The target is glycerol dehydratase from Eubacteriales Family XIII. Incertae Sedis.

Target sequence, possibly a single domain: MLISEGSKPAIMIHVNEKFGGENILDQICHGIEEEGIPYEVKVVNGRDHIAMAYEACQTSRLGVGIGITEGYIALHYEKLEAESPLFCISTHEDMEKIRSMGTNGARLVKRMPFKNLRE

Starting nanobody (VHH), numbered sequentially: QVQLQESGGGLVQAGGSLRLSCTASGRTSRIYEVGWFRQAPGKDREFVAAINFIIDYTDNAGSVKGRFTISRDNAKNTVYLQMNSLKPEDTAVYYCAAASTGVSSSPNAYDYWGQGTQVTVSS

Backbone model:
């Protein structure tokens, strides 16, 4: 089914052009998939994970955006101030925490309690 | 940055009620969740209740469900814990804690903690 160039409701994930961490992206996407929420991945020209996440959430029809750089991951929400993402973690965290960033994006959409990223 | 102050603790008879307050000051516009915890002598700090401002939910520990209610007065930057049907087992120092947006790489669930208020329930 072609739902043409109009956007579907989806969490938007922005990754920068030089991002080489496909394992990190896969974990985030799996976290979203397990919660049953649609997402889209777009390569963008940016180096600031917070700004990338903010643009993503402003574009997302679900109001949720994720920005991924070599060093950091930000989860953002359309009603927050641009400089204040909901969650932000290092890409050096263990993979369970990285996956939980995706899970929490989906849980934000569903209005469900977040997984604790700090334990 | 953010300071939390608990109040409303004290001595109460079993079966009675108290209302605890947690008032936030400083950069409070970024707080998205407030939780209440308690610690009895010789025990670990335990979760009591939480209120999340972004997804509009509250949660209570099983041991206080039906007896304690968490609520918020946004105009006063204050979160309340209404404690009804108090038991001697509820005796503890009660702490409020807050999570804020924009804090990155922090290993803790809550970024800011109050100093605590004593609640003592006599039989």
């Amino acid at each position: 089914m072609l739902i043409s160039e109009g956007s579907k409701p989806a969490i938007m994930i922005h990754v920068n052009e030089k991002f080489g961490g496909e394992n990190i992206l896969d974990q985030i996407c799996h976290g979203i998939e397990e919660e049953g929420i649609p997402y889209e991945v777009k390569v963008v020209n940016g180096r600031d994970h917070i700004a990338m996440a903010y643009e993503a959430c402003q574009t997302s029809r679900l109001g949720v955006g994720i920005g991924i750089t070599e060093g950091y991951i930000a989860l953002h929400y359309e009603k927050l101030e641009a400089e204040s993402p909901l969650f932000c973690i290092s890409t050096h965290e263990d993979m369970e925490k990285i996956r939980s960033m995706g899970t929490n994006g989906a849980r934000l959409v569903k209005r469900m309690p977040f997984k604790n990223l700090r334990e | 940055q953010v300071q939390l102050q608990e109040s409303g603790g004290g001595l109460v008879q079993a079966g009675g009620s108290l209302r605890l307050s947690c008032t936030a000051s400083g950069r409070t516009s970024r707080i998205y969740e407030v939780g209440w915890f308690r610690q009895a002598p010789g025990k670990d700090r335990e979760f009591v209740a939480a209120i999340n401002f972004i997804i509009d939910y509250t949660d209570n520990a099983g041991s206080v469900k039906g007896r304690f209610t968490i609520s918020r007065d946004n105009a006063k930057n204050t979160v309340y814990l209404q404690m009804n049907s108090l038991k001697p087992e509820d005796t503890a120092v009660y702490y409020c804690a807050a999570a804020s947006t924009g804090v990155s790489s922090s290993p803790n669930a809550y970024d800011y903690w109050g100093q605590g208020t004593q609640v003592t329930v006599s039989s």

All structures and effects of substitutions described here were predicted by computation, not measured.

## Candidate 1: N108Y

N108Y caused a large decrease in predicted binding. In the parent, here the starting design, Asn108 of the binder's CDR3 had grazed the target's loop residue Arg118. With tyrosine, the binder could not be placed reliably. The ring may have needed more room than was available, but there were no trustworthy new contacts to check.

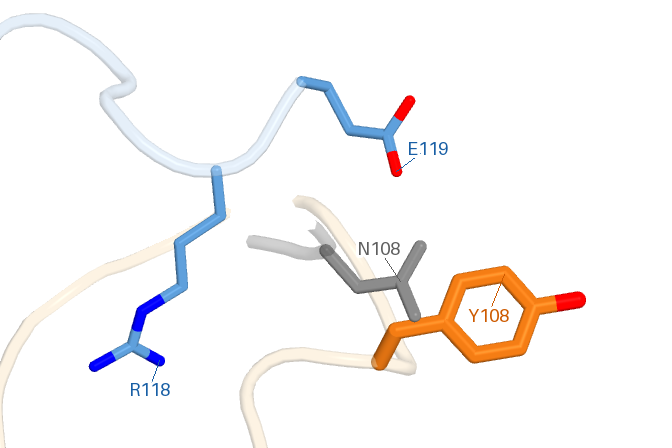
N108Y near target Arg118 and Glu119, with the old side chain gray, the new one orange and target residues blue. In every panel, a dashed line is a polar contact in that particular model; the discussion ignores those that don't recur across predictions.

## Candidate 2: V103Q

In silico, the affinity of V103Q declined relative to the parent. Val103 in CDR3 had made slight contact with target Cys88, and the longer, polar glutamine also brushed target Arg118. The binder shifted, and its Tyr32 lost contact with target Phe87, suggesting that a compact, nonpolar residue suited position 103 better.

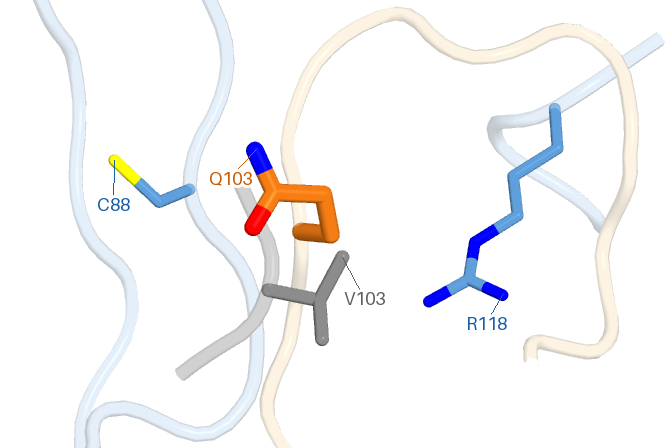
V103Q with target Cys88 and Arg118.

## Candidate 3: S104L

S104L underperformed the parent in predicted binding. Leucine at this CDR3 position only skimmed target Cys88, as serine had. Meanwhile the binder moved, separating its Tyr32 from target Leu86 and Phe87 and its Thr101 from target Ser84. The added hydrophobic bulk apparently disturbed existing packing without supplying its own.

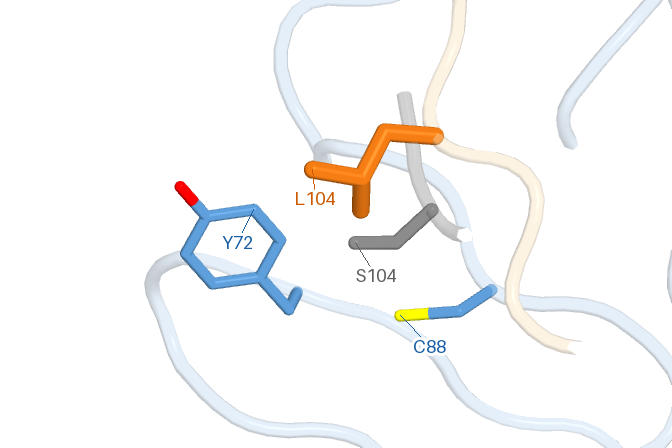
S104L with target Tyr72 and Cys88.

## Candidate 4: Y32L, I55R, S104V, D111Y

Predicted affinity was severely compromised by Y32L, I55R, S104V and D111Y together. In the parent, Tyr32 of CDR1 had rested on target Leu86 and Phe87, and Ile55 of CDR2 on target Arg111, Met112 and Phe114. The two CDR3 residues had made little or no contact.

No dependable binding arrangement emerged. Removing an aromatic ring or bringing positive charge toward target Arg111 could each have done harm, but neither was tested alone. The starting design remained the parent.

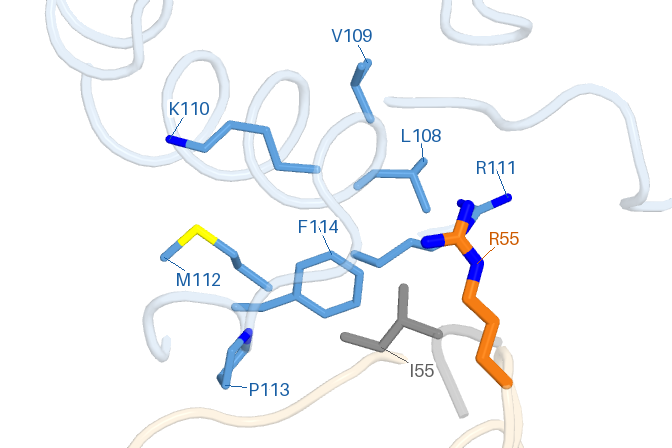
I55R laid onto the parent's pose, with target residues Leu108 through Phe114.

## Candidate 5: A99R, S100L, N108G, A109E

The CDR3 substitutions A99R, S100L, N108G and A109E increased predicted binding. Arg99 lightly touched target Asn116, where alanine had made no stable contact, and position 100 stayed free of the target. Binder Asn108 and Ala109 had both grazed target Arg118; now Gly108 brushed target Asn116 and Leu117, and Glu109 had no lasting partner.

Elsewhere, binder Tyr32 gained packing against target Phe114, while binder Arg30 lost its hydrogen bond to target Ser84. Glycine may have helped CDR3 settle beside the target's C-terminal loop, although no single substitution could be credited. All four were carried forward.

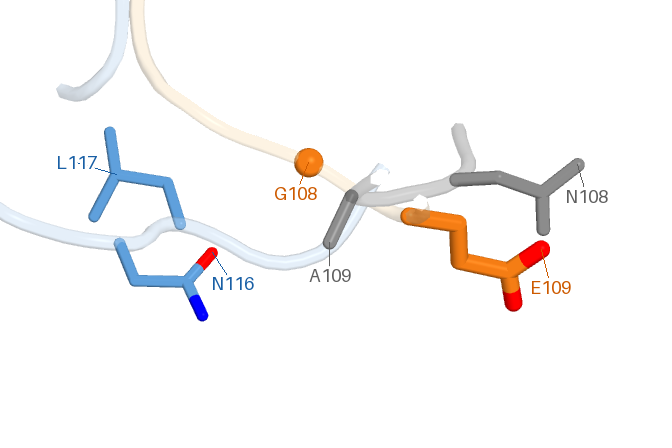
N108G and A109E with target Asn116 and Leu117, the old binder laid onto the new pose.

## Candidate 6: R30Y, G102S, S104R, S105L

With R30Y, G102S, S104R and S105L, computed affinity fell below that of the new parent. In CDR3, Gly102 had made backbone hydrogen bonds with target Pro85 and Leu86, whereas serine simply leaned on target Ser84. Binder Leu105 met target Tyr72, replacing serine's light contacts with target Phe87, Cys88, Ile89 and Lys97.

Tyr30 in CDR1 and Arg104 in CDR3 remained peripheral, and binder Tyr32 left target Phe114. The lost backbone pairing was a plausible cause, though not an isolated one.

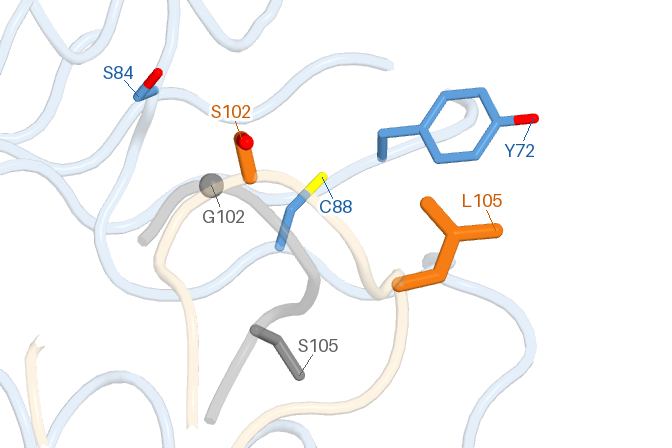
S105L and G102S with target Tyr72, Ser84 and Cys88, the old binder laid onto the new pose.

## Candidate 7: S104D

S104D outperformed the parent in modelled binding and was kept. The CDR3 serine had skimmed target Cys88 and Ile89, but aspartate made no persistent contact, so its own interactions did not explain the gain. Binder Arg99 now packed against target Asn116. Given the earlier result with leucine, a short, polar side chain here may have favored a useful loop shape.

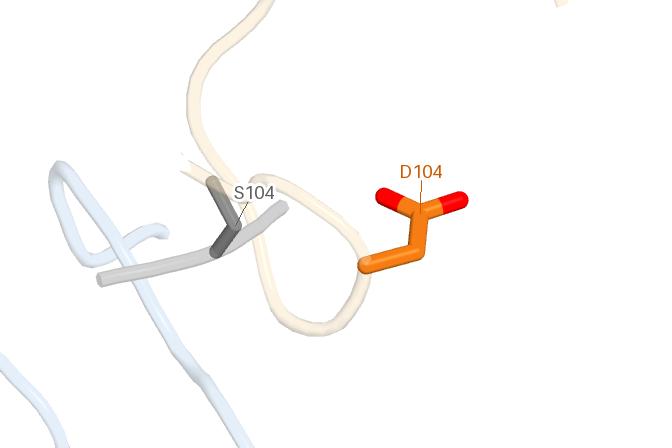
S104D, the old binder laid onto the new pose, with no target residue near enough to draw.

## Candidate 8: G108H

Predicted affinity was compromised by G108H. Where the CDR3 glycine had only brushed target Asn116 and Leu117, histidine lay against target Lys97 and Leu117 and hydrogen-bonded to the latter's backbone. However, binder Arg99 lost its packing with target Asn116, as did binder Pro107 with target Met101. Making room for the ring seemingly cost its neighbors more than the new contacts repaid.

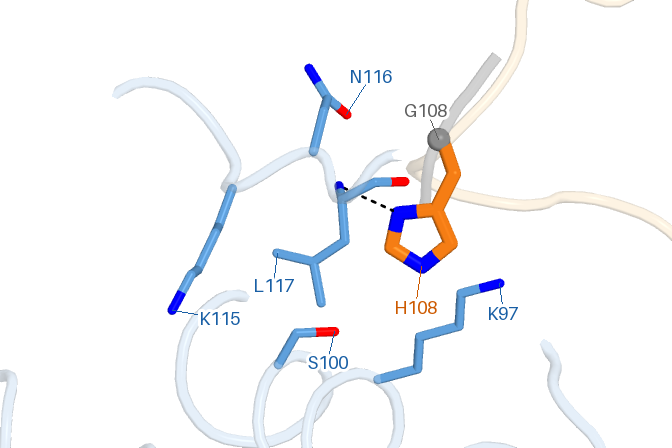
G108H with target Lys97, Asn116 and Leu117.

## Candidate 9: S105Y

S105Y sharply decreased predicted binding. Ser105 in CDR3 had gripped a target strand, hydrogen-bonding to the backbone of Leu86 and pairing its own backbone with that of Cys88. Tyrosine exchanged these bonds for packing against target Phe87, and binder Arg99 and Pro107 again lost their packing. Both side chains carry a hydroxyl, but probably only serine was short enough for such a close approach.

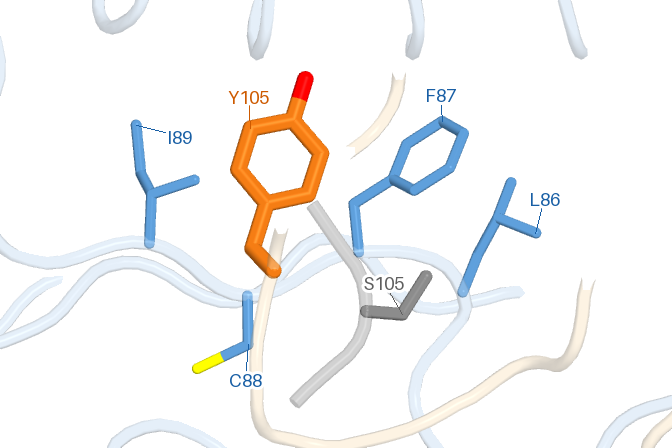
S105Y with target Leu86, Phe87, Cys88 and Ile89.

## Candidate 10: Y57G, R99I, V103P, E109A

In silico, combining Y57G, R99I, V103P and E109A left affinity far below the parent's. Glycine removed the CDR2 ring that had rested on target Pro113. In CDR3, Ile99 lost arginine's contact with target Asn116, and Ala109 lost glutamate's faint contacts with the target's C-terminus.

Binder Pro103 preserved valine's packing against target Ile50, while binder Pro107 parted from target Met101. Stripping contacts from the target's C-terminal loop was a likely cause, but the blame could not be apportioned.

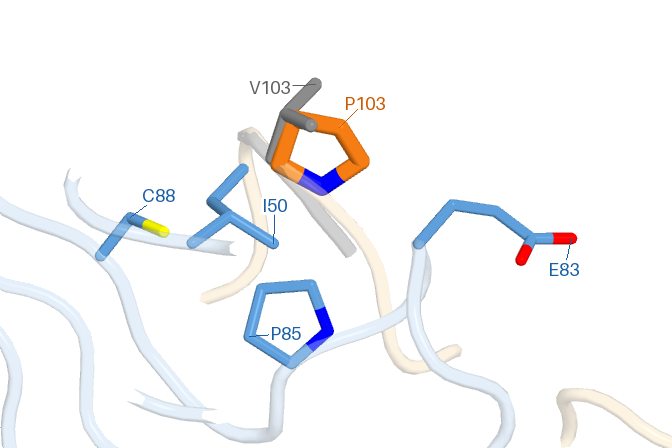
V103P with target Ile50, Glu83, Pro85 and Cys88.

## Candidate 11: N52S

N52S was predicted to bind less well than the parent. Asn52 in CDR2 had just reached target Phe114, and the shorter serine had no consistent contact. So faint an interaction explained little by itself; asparagine may also have supported the shape of CDR2.

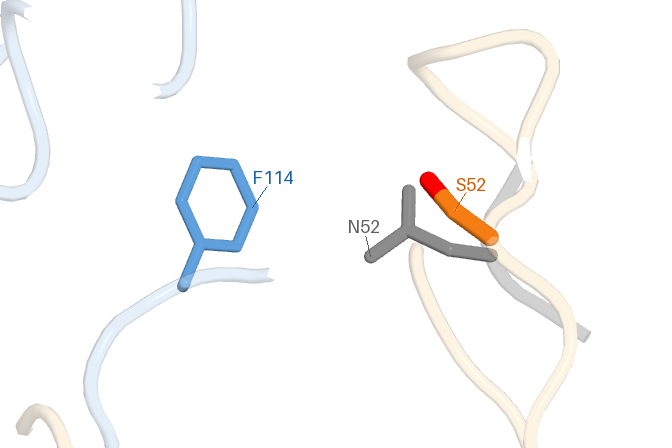
N52S with target Phe114.

## Candidate 12: R99F

Modelled affinity was badly compromised by R99F. The CDR3 arginine had lain against target Asn116, whereas phenylalanine settled on target Arg118. Binder Ser105 lost its backbone bond to target Cys88, and binder Pro107 its packing with target Met101. Arginine's flexible chain and polar tip may have suited this polar stretch better than a hydrophobic residue, a reading also consistent with the candidate containing R99I.

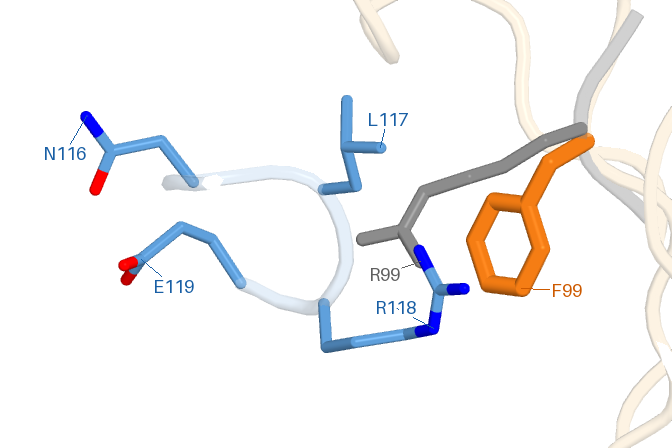
R99F with target Asn116, Leu117, Arg118 and Glu119.

## Candidate 13: D56G, G102F, G108T, Y110N

Together, D56G, G102F, G108T and Y110N produced a large decrease in computed binding. Position 56 in CDR2 had no stable contact before or after. In CDR3, Phe102 kept the backbone bond to target Pro85 and added packing against Pro85 and Cys88. Binder Thr108 lost glycine's light contacts, and binder Asn110 newly grazed target Arg118.

The binder also shifted, losing the contacts of its Arg99, Val103 and Ser105 with target Asn116, Ile50 and Leu86, respectively. Replacing the CDR3 glycines may have distorted the loop, though their effects were not isolated.

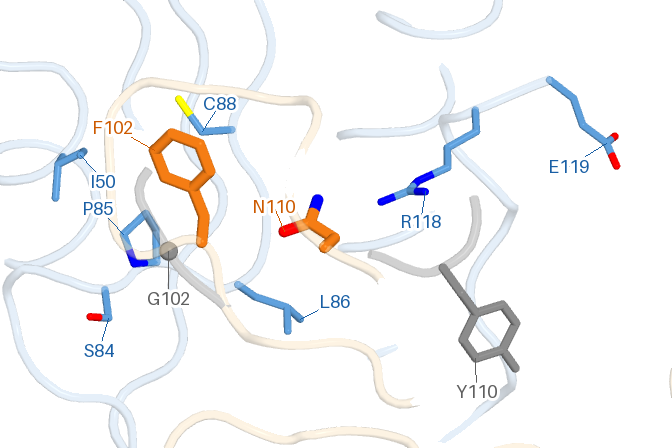
G102F and Y110N with target residues including Ile50, Pro85, Cys88 and Arg118.

## Candidate 14: L100V

In silico, the affinity of L100V was on par with the parent's. Leucine and valine at this CDR3 position both made only marginal contact with target Leu86, so shortening the side chain presumably removed little of value. The parent kept Leu100.

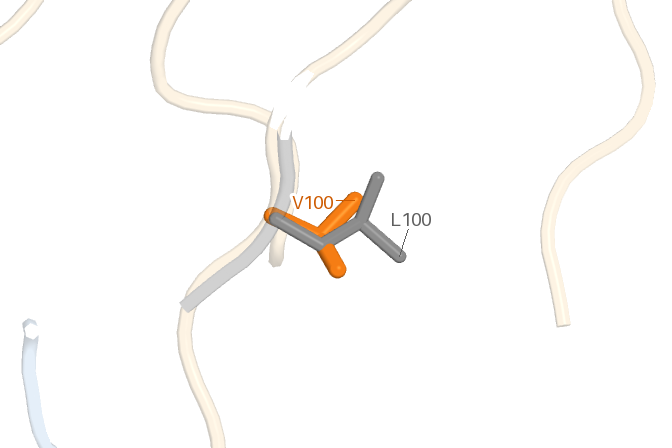
L100V, with no target residue near enough to draw.

## Candidate 15: V103P

V103P alone outperformed the parent in predicted binding and was carried forward. Valine had packed against Ile50 in a target helix; proline spread lighter contacts over target Ile50, Glu83, Pro85 and Cys88. Binder Ile55 gained packing with target Leu108, while binder Pro107 lost it with target Met101.

Proline restricts the backbone and may have steadied CDR3 between the hydrogen-bonding Gly102 and Ser105. In candidate 10, the accompanying substitutions had evidently masked its benefit.

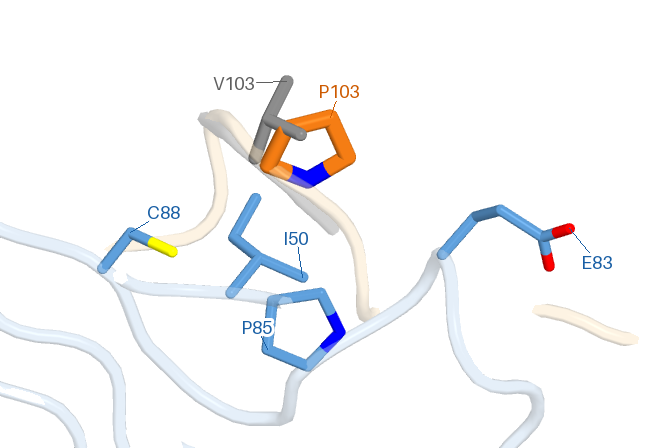
V103P with target Ile50, Glu83, Pro85 and Cys88.

## Candidate 16: T101D

Predicted affinity was severely compromised by T101D. Thr101 in CDR3 had nestled among target Leu80, Ser84 and Leu86, and with aspartate no reliable complex was obtained. Burying a carboxylate between leucines would strip away its water without offering a countercharge, a likely reason for the loss.

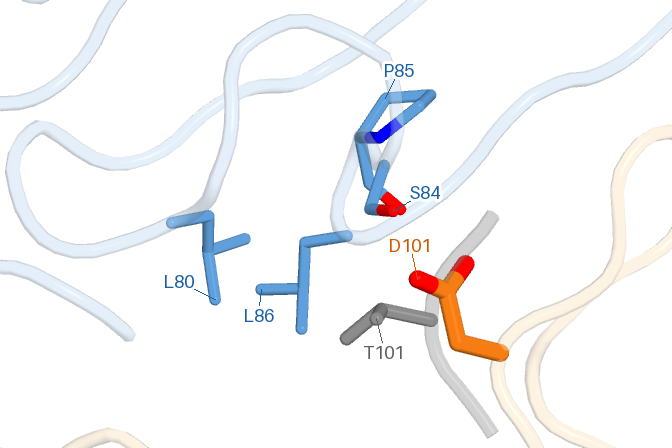
T101D with target Leu80, Ser84, Pro85 and Leu86.

## What the predictions favored

Candidate 15 was the best design, with far better predicted binding than the start. It carried A99R, S100L, V103P, S104D, N108G and A109E, all in CDR3.

Final sequence: QVQLQESGGGLVQAGGSLRLSCTASGRTSRIYEVGWFRQAPGKDREFVAAINFIIDYTDNAGSVKGRFTISRDNAKNTVYLQMNSLKPEDTAVYYCAARLTGPDSSPGEYDYWGQGTQVTVSS

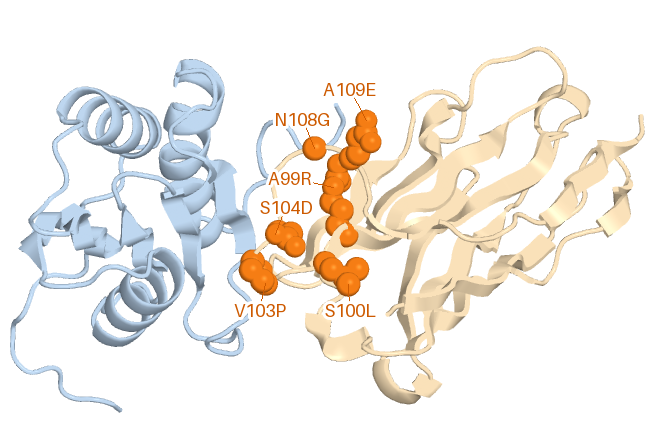
The final complex, with the target pale blue, the binder pale orange and side chains that differ from the start as orange spheres.

The predictions favored a CDR3 that ran closely along target Pro85 to Cys88. Small Gly102 and Ser105 supplied hydrogen bonds to the target backbone, and uncharged Thr101 fitted against the target's leucines. Between the bonding residues, rigid proline was preferred at 103 and short, polar aspartate at 104, although neither packed firmly against the target.

Aromatic and aliphatic side chains carried the CDR1 and CDR2 contacts. Binder Tyr32 covered target Leu86 and Phe87, Ile54 met target Tyr77, Ile55 sat among target Leu108, Arg111, Met112 and Phe114, and Tyr57 lay on target Pro113.

At the target's C-terminal loop, the predictions favored a long, polar residue at binder position 99 and glycine at 108. In the final model these hydrogen-bonded to the backbones of target Leu117 and Asn116, respectively, while binder Pro107 rested on target Phe87 and Asn116. Target Arg118 lay against framework Phe47 and formed a salt bridge with binder Asp59. Binder Glu109 sat close to the like-charged target Glu119, so it was not necessarily an asset.

The predictions disfavored bulky side chains at binder positions 104, 105 and 108, negative charge at 101, glutamine at 103, phenylalanine at 99 and shortening Asn52 to serine. Above all, they favored keeping CDR3 close to the target backbone over adding larger side chains for extra contact.